The target is a Roadblock/LAMTOR2 domain-containing protein from the Asgard group.

Target sequence: MAVTLVARVQLTTMEPTVLYPIDGGDEQRIAMLAGIVQIVSTALERTDDAEKANMHFMKSERGVIGYSKKGSSVIICEGDSESETSDALKAVLDSKNGSSTDISKKIDKIIQQRGKEIGDLWK

Starting minibinder sequence: NDGYLLSYLYNRLIETFSDKFKDEEFLNDFKSFLGRLLLSVKKVDDEIIERMAKSMAEKHGFSEEEFQLLKDGSIQIVRILRDNGIKIEVRSRN

Computed backbone of the complex, before any changes:
């Protein structure tokens, strides 16, 4: 599976909103990634511009962790590659006014469309 | 759960030192300390971390409790990252 989780986390409370998988994610993994992002963002980010969104990527044992922080809110994604993780992050960033359900469906369609394209190439 | 432990350790460190963050030199040193830990996870060991924490404590006048919290918290953070195979190779894009 190309992207394994997407979540929005409020870093002040560490409360997550799971955006993918639609039926709820691995809460323990989300907590791990949120803790990592909390430390990394403090150490490596100087002063965030509230209107500027940057995507940041790092490696894990499962692949690539991506995040985008705006203020105390962060979108976290983990996937097999930076390309797939970046696509999922962009989908969430581009859908800032959508509901969590709408964003989850958009992410699911992106993941399923990539799987179909790969499968078609193997025919 | 290592993720909850990681967040707890980070929040303990922030809570302990937050009254010093108004000092811009201290805040910059604290961020540099964390960055050194993260970029050197494979290379730092407990002895190096203790020397880093002692240097901070001497420069900024930590109590023994503050020094021990920084040292022990940093050792645990590095161990959690190492045990979970985290490799910090941060790249940024828009």
């Amino acid at each position: 599976m190309a992207v394994t989780l997407v979540a929005r986390v409020q870093l002040t409370t560490m409360e997550p909103t799971v955006l993918y998988p639609i039926d709820g994610g691995d809460e323990q993994r989300i907590a791990m990634l949120a803790g990592i992002v909390q430390i990394v963002s403090t150490a490596l980010e100087r002063t965030d511009d509230a209107e500027k969104a940057n995507m940041h990527f790092m490696k894990s044992e499962r692949g690539v962790i991506g995040y985008s922080k705006k203020g105390s809110s962060v979108i976290i994604c983990e996937g097999d590659s930076e390309s797939e993780t970046s696509d999922a992050l962009k989908a969430v960033l581009d859908s800032k006014n959508g509901s969590s359900t709408d964003i989850s469906k958009k992410i699911d369609k992106i993941i399923q469309q990539r799987g179909k394209e790969i499968g078609d190439l193997w025919k | 759960n290592d993720g909850y432990l990681l967040s707890y350790l980070y929040n303990r460190l922030i809570e302990t030192f937050s009254d010093k963050f108004k000092d811009e030199e201290f805040l910059n040193d604290f961020k540099s300390f964390l960055g050194r830990l993260l970029l050197s996870v494979k290379k730092v060991d407990d002895e190096i971390i203790e020397r880093m924490a002692k240097s901070m404590a001497e420069k900024h006048g930590f109590s023994e409790e503050e020094f021990q919290l920084l040292k022990d918290g940093s050792i645990q953070i590095v161990r959690i990252l190492r045990d979970n195979g985290i490799k910090i190779e941060v790249r940024s894009r828009n």

All structures and binding outcomes here are computed predictions, not laboratory measurements.

## Mutant 1

Is predicted binding worse or better with the binder mutations Asn11 to His, Leu34 to His and Ile80 to Leu?

Worse, so the starting design remains the baseline. Leu34 rests against target Thr42, Ile80 meets target Met32, and Asn11 grazes target Gln38. None of their replacements keeps a steady contact. Binder Lys31 reaches Thr42 instead, apparently too little to make up for the lost hydrophobic packing.

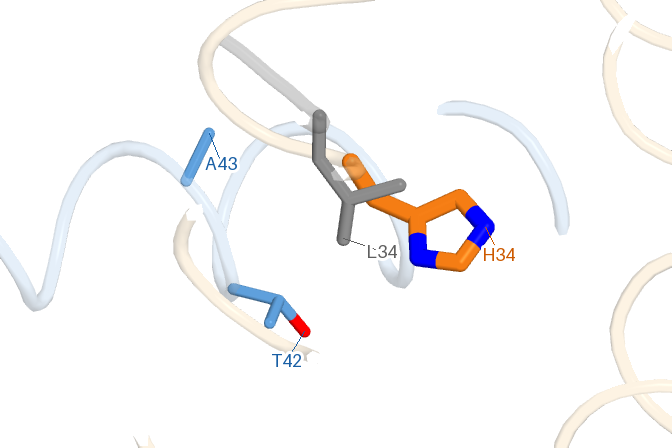
Binder Leu34 to His, with the old side chain gray, the new one orange, and target Thr42 and Ala43 blue. Throughout, dashed lines are the polar contacts of just the one model drawn; the discussion ignores those that don't recur across predictions.

## Mutant 2

Should Ser7 to Val, Tyr10 to Thr and Ser92 to Val go into affinity maturation?

Optional; predicted binding seems unaffected, and the baseline stays. Hydrogen bonds from these positions to target Gln38, Thr42 and His56 disappear. New contacts may compensate: Val7 meets target Met14, binder Asn11 bonds to Gln38, and binder Ile14 covers Thr42.

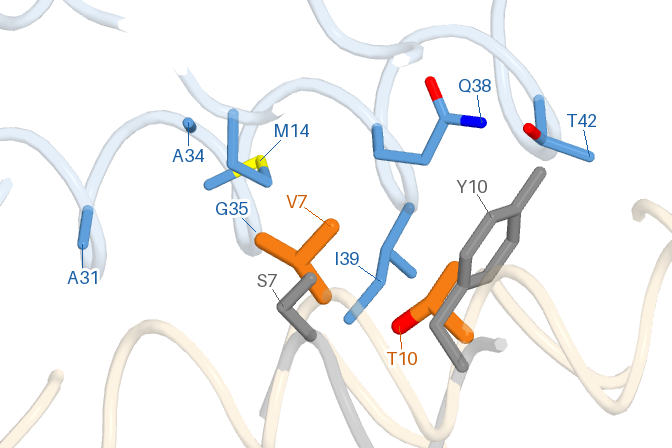
Binder Tyr10 to Thr and Ser7 to Val, with target Met14, Gln38, Ile39 and Thr42.

## Mutant 3

What would you expect Gly3 to Ala, Ile80 to His and Asn84 to His to do to binding?

Strengthen it, according to the prediction, and this mutant becomes the baseline. Gly3, in the first helix, hardly reaches the target, whereas Ala3 touches target Gln28 and forms a backbone hydrogen bond with target Met32. His84 keeps its position's contact with Met32, while His80 only brushes it. Alanine may steady the helix, though no single mutation can be credited.

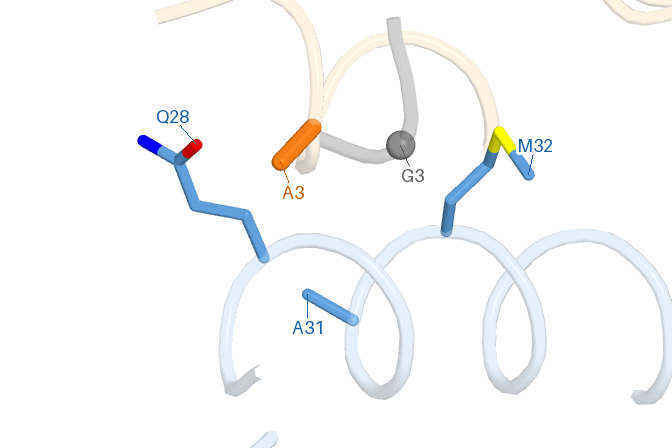
Binder Gly3 to Ala, with target Gln28, Ala31 and Met32.

## Mutant 4

Is predicted binding preserved, improved or reduced following Leu34 to Phe, Ile77 to Leu and Arg91 to Glu?

Greatly reduced. Glu91 keeps the backbone hydrogen bond to target Phe57, but a salt bridge with target Glu82 becomes a probably repulsive pairing of negative charges. Phe34 also shifts from target Thr42 to Ile39, with which Leu77 makes only faint contact.

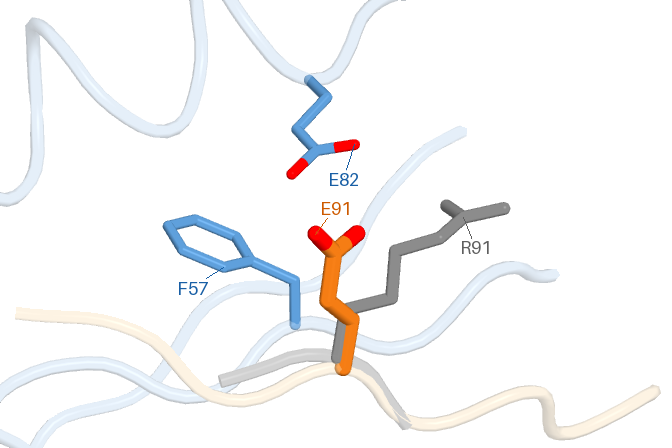
Binder Arg91 to Glu, with target Phe57 and Glu82.

## Mutant 5

Is the mutant with Leu38 to Phe, His80 to Tyr and Ser92 to Thr a gain, a loss or neutral for binding?

A predicted loss. Leu38 spans target Ile39 and Val40, but Phe38 reaches only Ile39, and binder Glu89 loses its salt bridge to target Lys59. Tyr80 lies against target Met32 and Thr92 retains the hydrogen bond to target His56, so a poorly fitting ring at position 38 is a plausible cause.

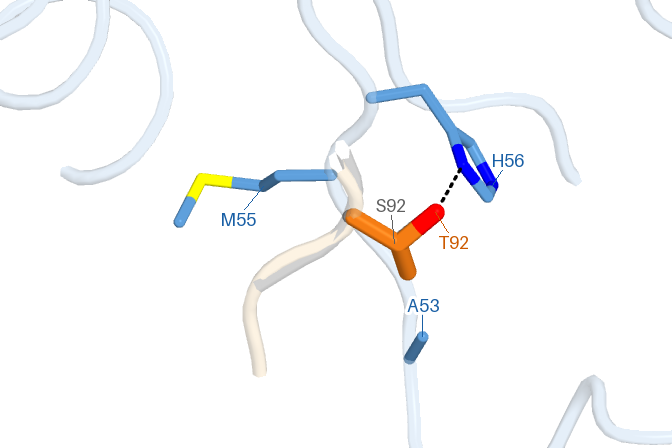
Binder Ser92 to Thr, with target Ala53, Met55 and His56.

## Mutant 6

Do Ile88 to Phe, Glu89 to Ile and Arg93 to His impair binding?

No; predicted binding is left intact, and the baseline stays. Phe88 extends its position's reach from target Val40 to Ile36 and Met58 as well. Salt bridges to target Lys59 and Glu82 give way to packing by Ile89 and a hydrogen bond from His93. Added hydrophobic contact may balance the lost charge pairs.

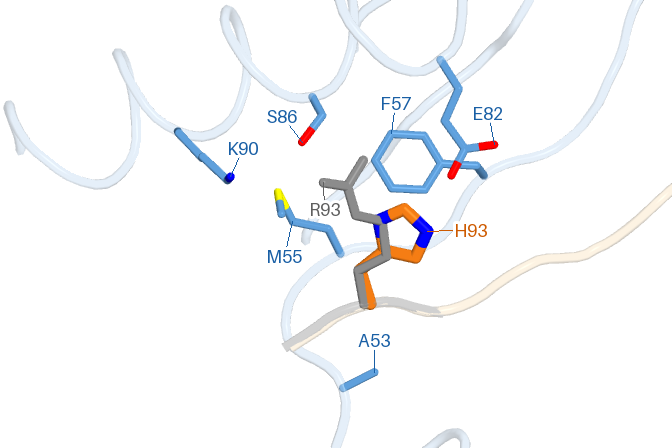
Binder Arg93 to His, with target Met55, Phe57 and Glu82.

## Mutant 7

Is modelled binding worse or better with Leu38 to Val, Lys87 to Tyr and Arg93 to Met?

Neither, and none is carried forward. The smaller Val38 holds target Ile39 but releases Val40. Met93 gives up target Glu82 and Ser86, yet lies along target Met55 and Phe57, with backbone bonds to Asn54 and Met55. Tyr87 keeps the backbone bond to target Lys59. Backbone pairing may matter more than charge at these two positions.

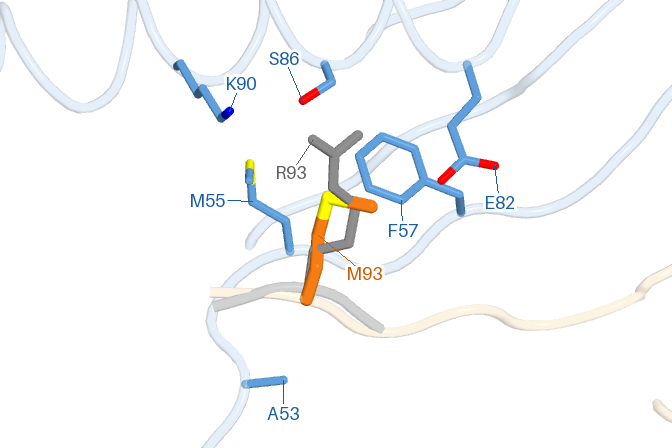
Binder Arg93 to Met, with target Met55, Phe57, Glu82 and Ser86.

## Mutant 8

Should Ala3 to His, Leu81 to Tyr and Ile86 to Phe go into affinity maturation?

No; they severely undermine predicted binding. In the baseline, Leu81 and Ile86 both sit against target Ile36, and Ala3 lies close to the same target helix. Three larger rings may overcrowd this face, but the mutant cannot be placed reliably, so its contacts are unknown.

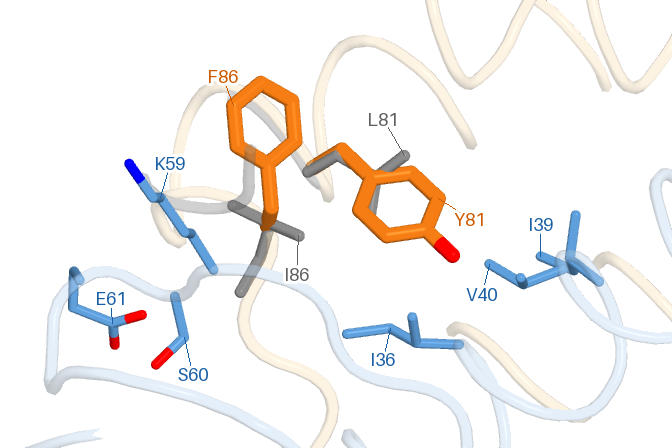
Binder Ile86 to Phe and Leu81 to Tyr, laid onto the baseline's pose, with target Ile36, Ile39 and Ser60.

## Mutant 9

What would you expect Leu38 to Tyr, Lys87 to Arg and Arg93 to Gln to do to binding?

Weaken it, by this prediction. Tyr38 loses hold of target Ile39 and Val40, suggesting that a large, partly polar ring suits this hydrophobic patch poorly. Arg87 and Gln93 keep their backbone bonds. Gln93 drops target Glu82 and Ser86, but mutant 7 tolerates that, which points toward position 38.

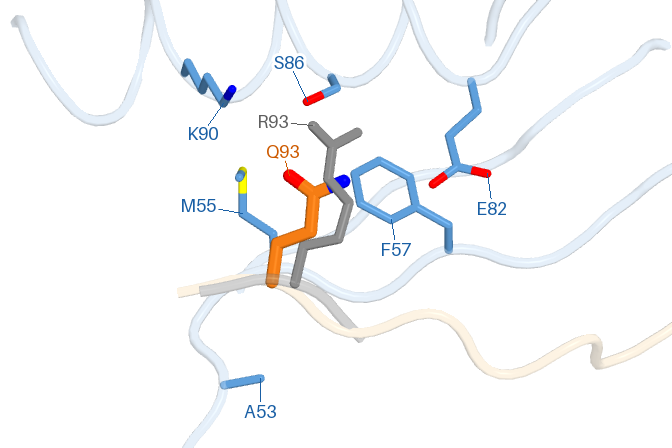
Binder Arg93 to Gln, with target Met55, Phe57, Glu82 and Ser86.

## Mutant 10

Is computed binding preserved, improved or reduced following Leu6 to Met, Tyr10 to His and Ile88 to Val?

Improved, and all three join the baseline. Like leucine, Met6 covers target Gly35, Ile36 and Ile39. His10 still touches target Gln38 and Ile39, and keeps the hydrogen bond to Thr42 without pressing against it. Val88 stays on target Val40. Binder Leu34, His80 and Val90 gain contacts with target Ala43, Met32 and His56, respectively, so the binder may sit more snugly overall, despite losing the salt bridge to target Lys59.

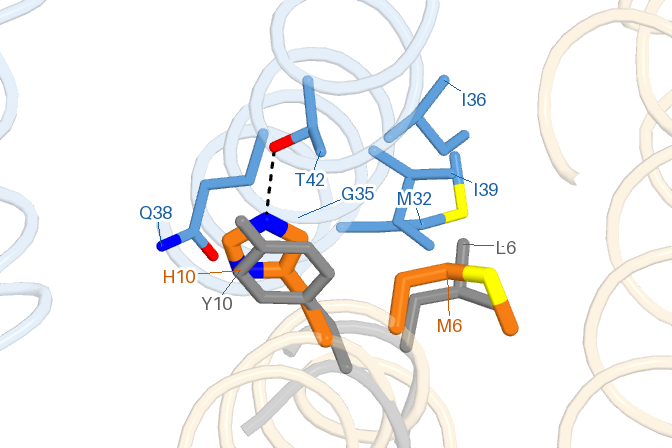
Binder Leu6 to Met and Tyr10 to His, with target Gly35, Ile36, Gln38, Ile39 and Thr42.

## Mutant 11

Is the mutant with Gly35 to Ala, Glu65 to Asp and Lys87 to Thr a gain, a loss or neutral?

Neutral for predicted binding, so the baseline stands. Binder Ala35 only skims target Ala43 and Leu44, and position 65 has no lasting contact either way. Thr87 keeps the hydrogen bond to target Lys59, which uses only backbone atoms.

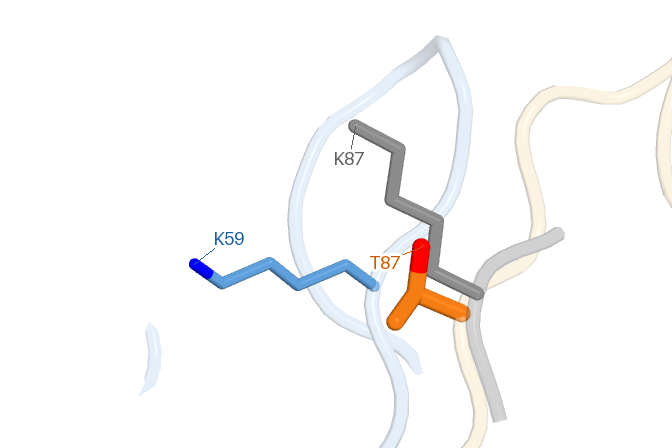
Binder Lys87 to Thr, with target Lys59.

## Mutant 12

Do Ser7 to Ala, Gly73 to Ser and Lys87 to Thr impair binding?

No; modelled binding is about the same, and the baseline is kept. Ala7 touches target Met14 just as serine does, suggesting that the hydroxyl is dispensable. Neither residue at position 73 engages the target, and Thr87 again preserves the backbone bond.

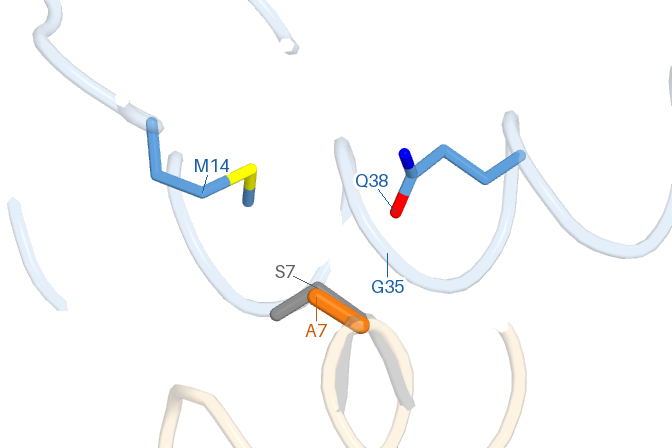
Binder Ser7 to Ala, with target Met14, Gly35 and Gln38.

## Mutant 13

Is predicted binding worse or better with Ala3 to Lys, Met6 to Leu and Lys31 to Glu?

Worse. Lys3 loses the backbone bond to target Met32, while Leu6 keeps methionine's partners. Lys31 donates a hydrogen bond to the backbone of target Glu45; Glu31 instead brings a like charge near that residue, though it pairs with target Arg46. Contacts with target Ala43 and His56 gained in mutant 10 also vanish. These losses seem to outweigh the new interactions.

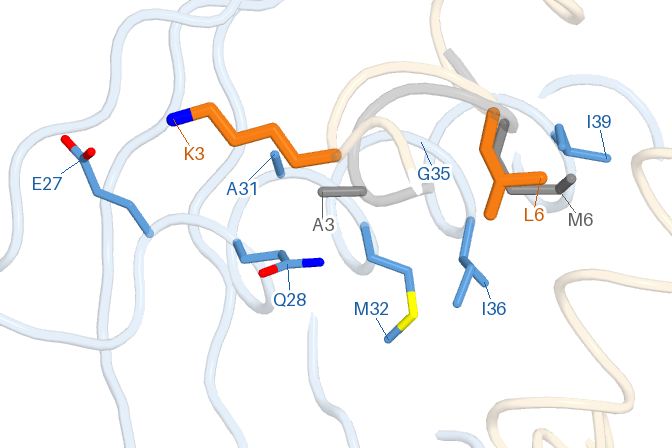
Binder Met6 to Leu and Ala3 to Lys, with target Gln28, Ala31, Met32, Ile36 and Ile39.

## Mutant 14

Should Met6 to Leu, His10 to Arg and Arg93 to Asn go into affinity maturation?

No; they are predicted to undermine binding. Leu6 slips off target Ile39, and Arg10 leaves target Gln38 while still bonding to Thr42. Asn93 touches target Met55 but loses the backbone bonds to it and Asn54, along with the contacts to target Phe57 and Ser86. Both helix and strand appear to loosen.

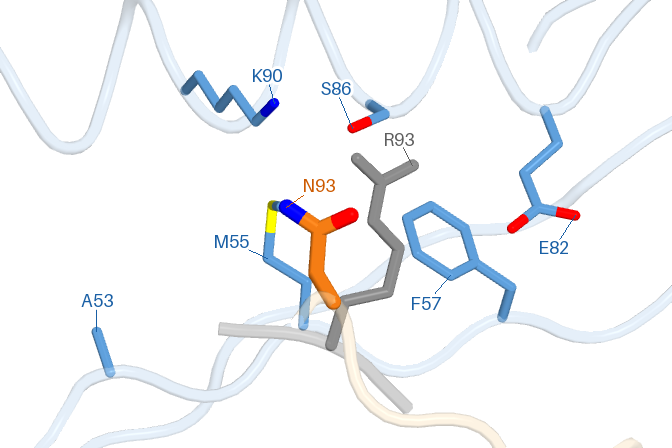
Binder Arg93 to Asn, with target Met55, Phe57 and Ser86.

## Mutant 15

What would you expect Leu38 to Glu, His80 to Tyr and Ser92 to Phe to do to binding?

Weaken it sharply, in the prediction. No trustworthy complex emerges, so only the old contacts offer clues. Glu38 would push a charge against hydrophobic target Ile39 and Val40, and Phe92 has no hydroxyl to offer target His56. Tyr80 can fit beside target Met32, as in mutant 5.

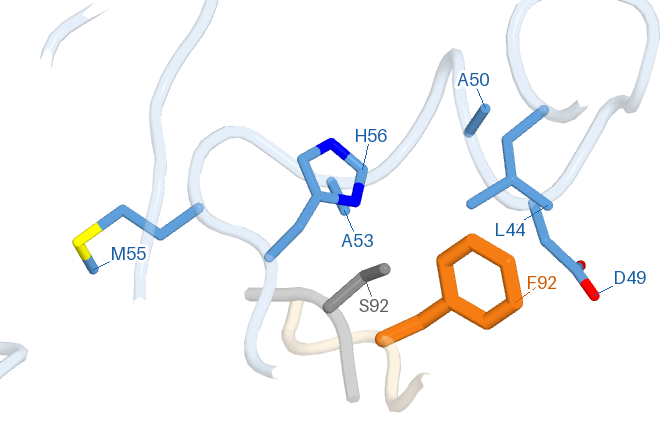
Binder Ser92 to Phe, with target Leu44, Ala53, Met55 and His56.

## Mutant 16

Is predicted binding preserved, improved or reduced following Ala3 to Leu, Tyr4 to Phe and His10 to Tyr?

Greatly reduced. Leu3 touches target Gln28 and Ala31 but, like Lys3, loses the backbone bond to Met32, so bulk here may prevent close approach. Phe4 stays on target Ala31, and Tyr10 resumes its original contacts. These modest changes do not fully explain so large a drop.

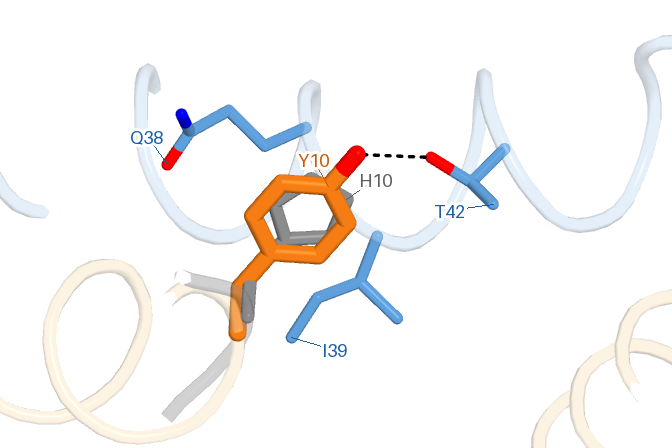
Binder His10 to Tyr, with target Gln38, Ile39 and Thr42.

## Mutant 17

Is the mutant with Leu38 to Tyr, Lys87 to Arg and Val88 to Asn a gain, a loss or neutral?

A large predicted loss, with no dependable bound arrangement. Leu38 and Val88 normally share target Val40. Mutant 9 has the same first two mutations and suffers less, although on an earlier baseline, so polar Asn88 may remove the remaining hydrophobic support there.

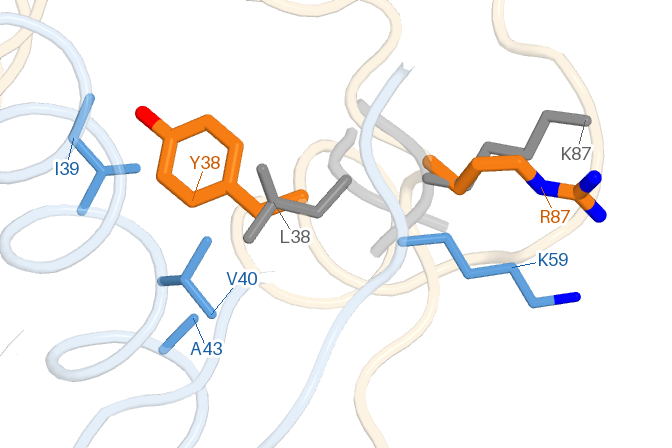
Binder Leu38 to Tyr and Lys87 to Arg, with target Ile39, Val40, Ala43 and Lys59.

## Mutant 18

Do Tyr4 to Phe, Leu81 to Met and Arg93 to Phe impair binding?

Yes, predicted binding is impaired. Met81 loses leucine's contact with target Ile36. Phe93 merely grazes target Phe57, without arginine's hydrogen bonds to target Asn54, Met55 and Ser86, and binder Val88 leaves target Val40. Phe4 adds a contact with target Met14, apparently not enough to compensate.

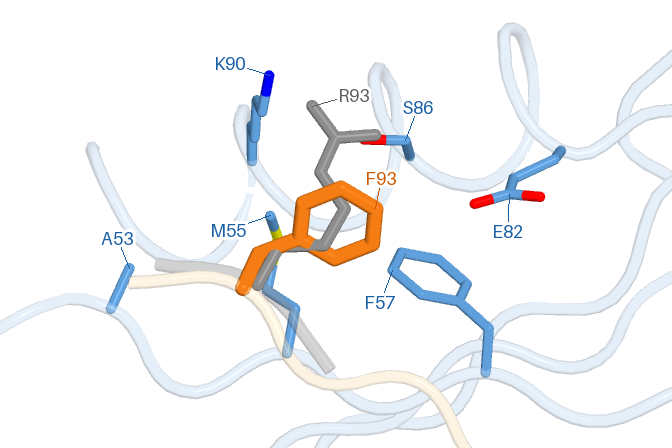
Binder Arg93 to Phe, with target Met55, Phe57 and Ser86.

## Mutant 19

Is computed binding worse or better with Ser7 to Tyr, His10 to Met and Glu89 to Met?

Far worse, even though Tyr7 adds hydrogen bonds to the backbone of target Leu11 and Thr12. Met10 touches target Thr42 without bonding to it, Met89 stays peripheral, and binder Arg93 loses its backbone bond to target Asn54. Mutant 2 tolerates losing the Thr42 bond, so the contacts leave the size of this decline unexplained.

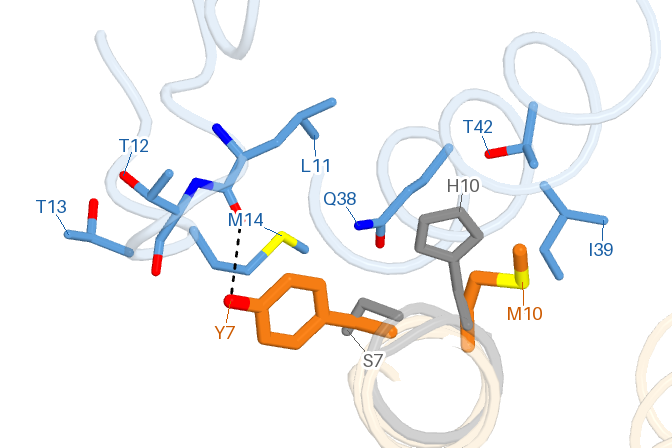
Binder Ser7 to Tyr and His10 to Met, with target Leu11, Thr12, Met14, Gln38 and Thr42.

## The final design

Mutant 10 is the best overall, with a confidently modelled interface and far better predicted binding than the start. It carries Gly3 to Ala, Leu6 to Met, Tyr10 to His, Ile80 to His, Asn84 to His and Ile88 to Val.

Final sequence: NDAYLMSYLHNRLIETFSDKFKDEEFLNDFKSFLGRLLLSVKKVDDEIIERMAKSMAEKHGFSEEEFQLLKDGSIQIVRHLRDHGIKVEVRSRN

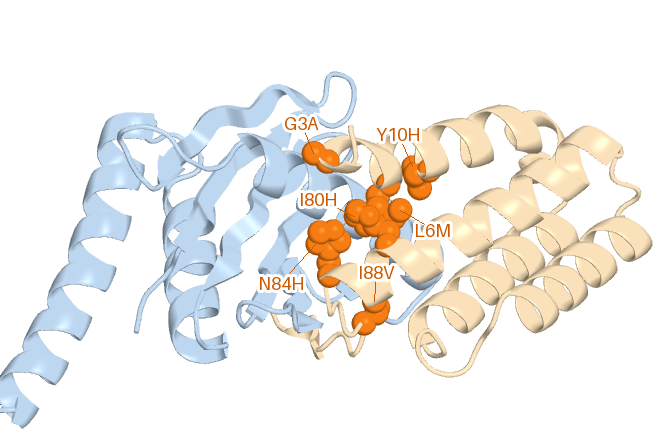
The final complex, with the target pale blue, the binder pale orange and side chains that differ from the start as orange spheres.

The predictions favor a binder that covers the target's helical patch of Ile36, Ile39 and Val40 with hydrophobic side chains: Met6, Leu38, Ile77, Leu81, Ile86 and Val88. Around it, they favor a small Ala3, His80 and His84 beside target Met32, and His10 and Leu34 at target Thr42. They also favor backbone pairing of binder positions 87, 91 and 93 with the target strand from Asn54 to Lys59, supported by Ser92 bonding to target His56. Position 87 accepts varied side chains, and Arg93 can give way to histidine or methionine.

Because the mutations come in groups, individual blame remains an inference. Still, the predictions argue against bulk at binder position 3, rings or negative charge at 38, paired rings at 81 and 86, a polar residue at 88, and acidic residues facing target Glu45 or Glu82.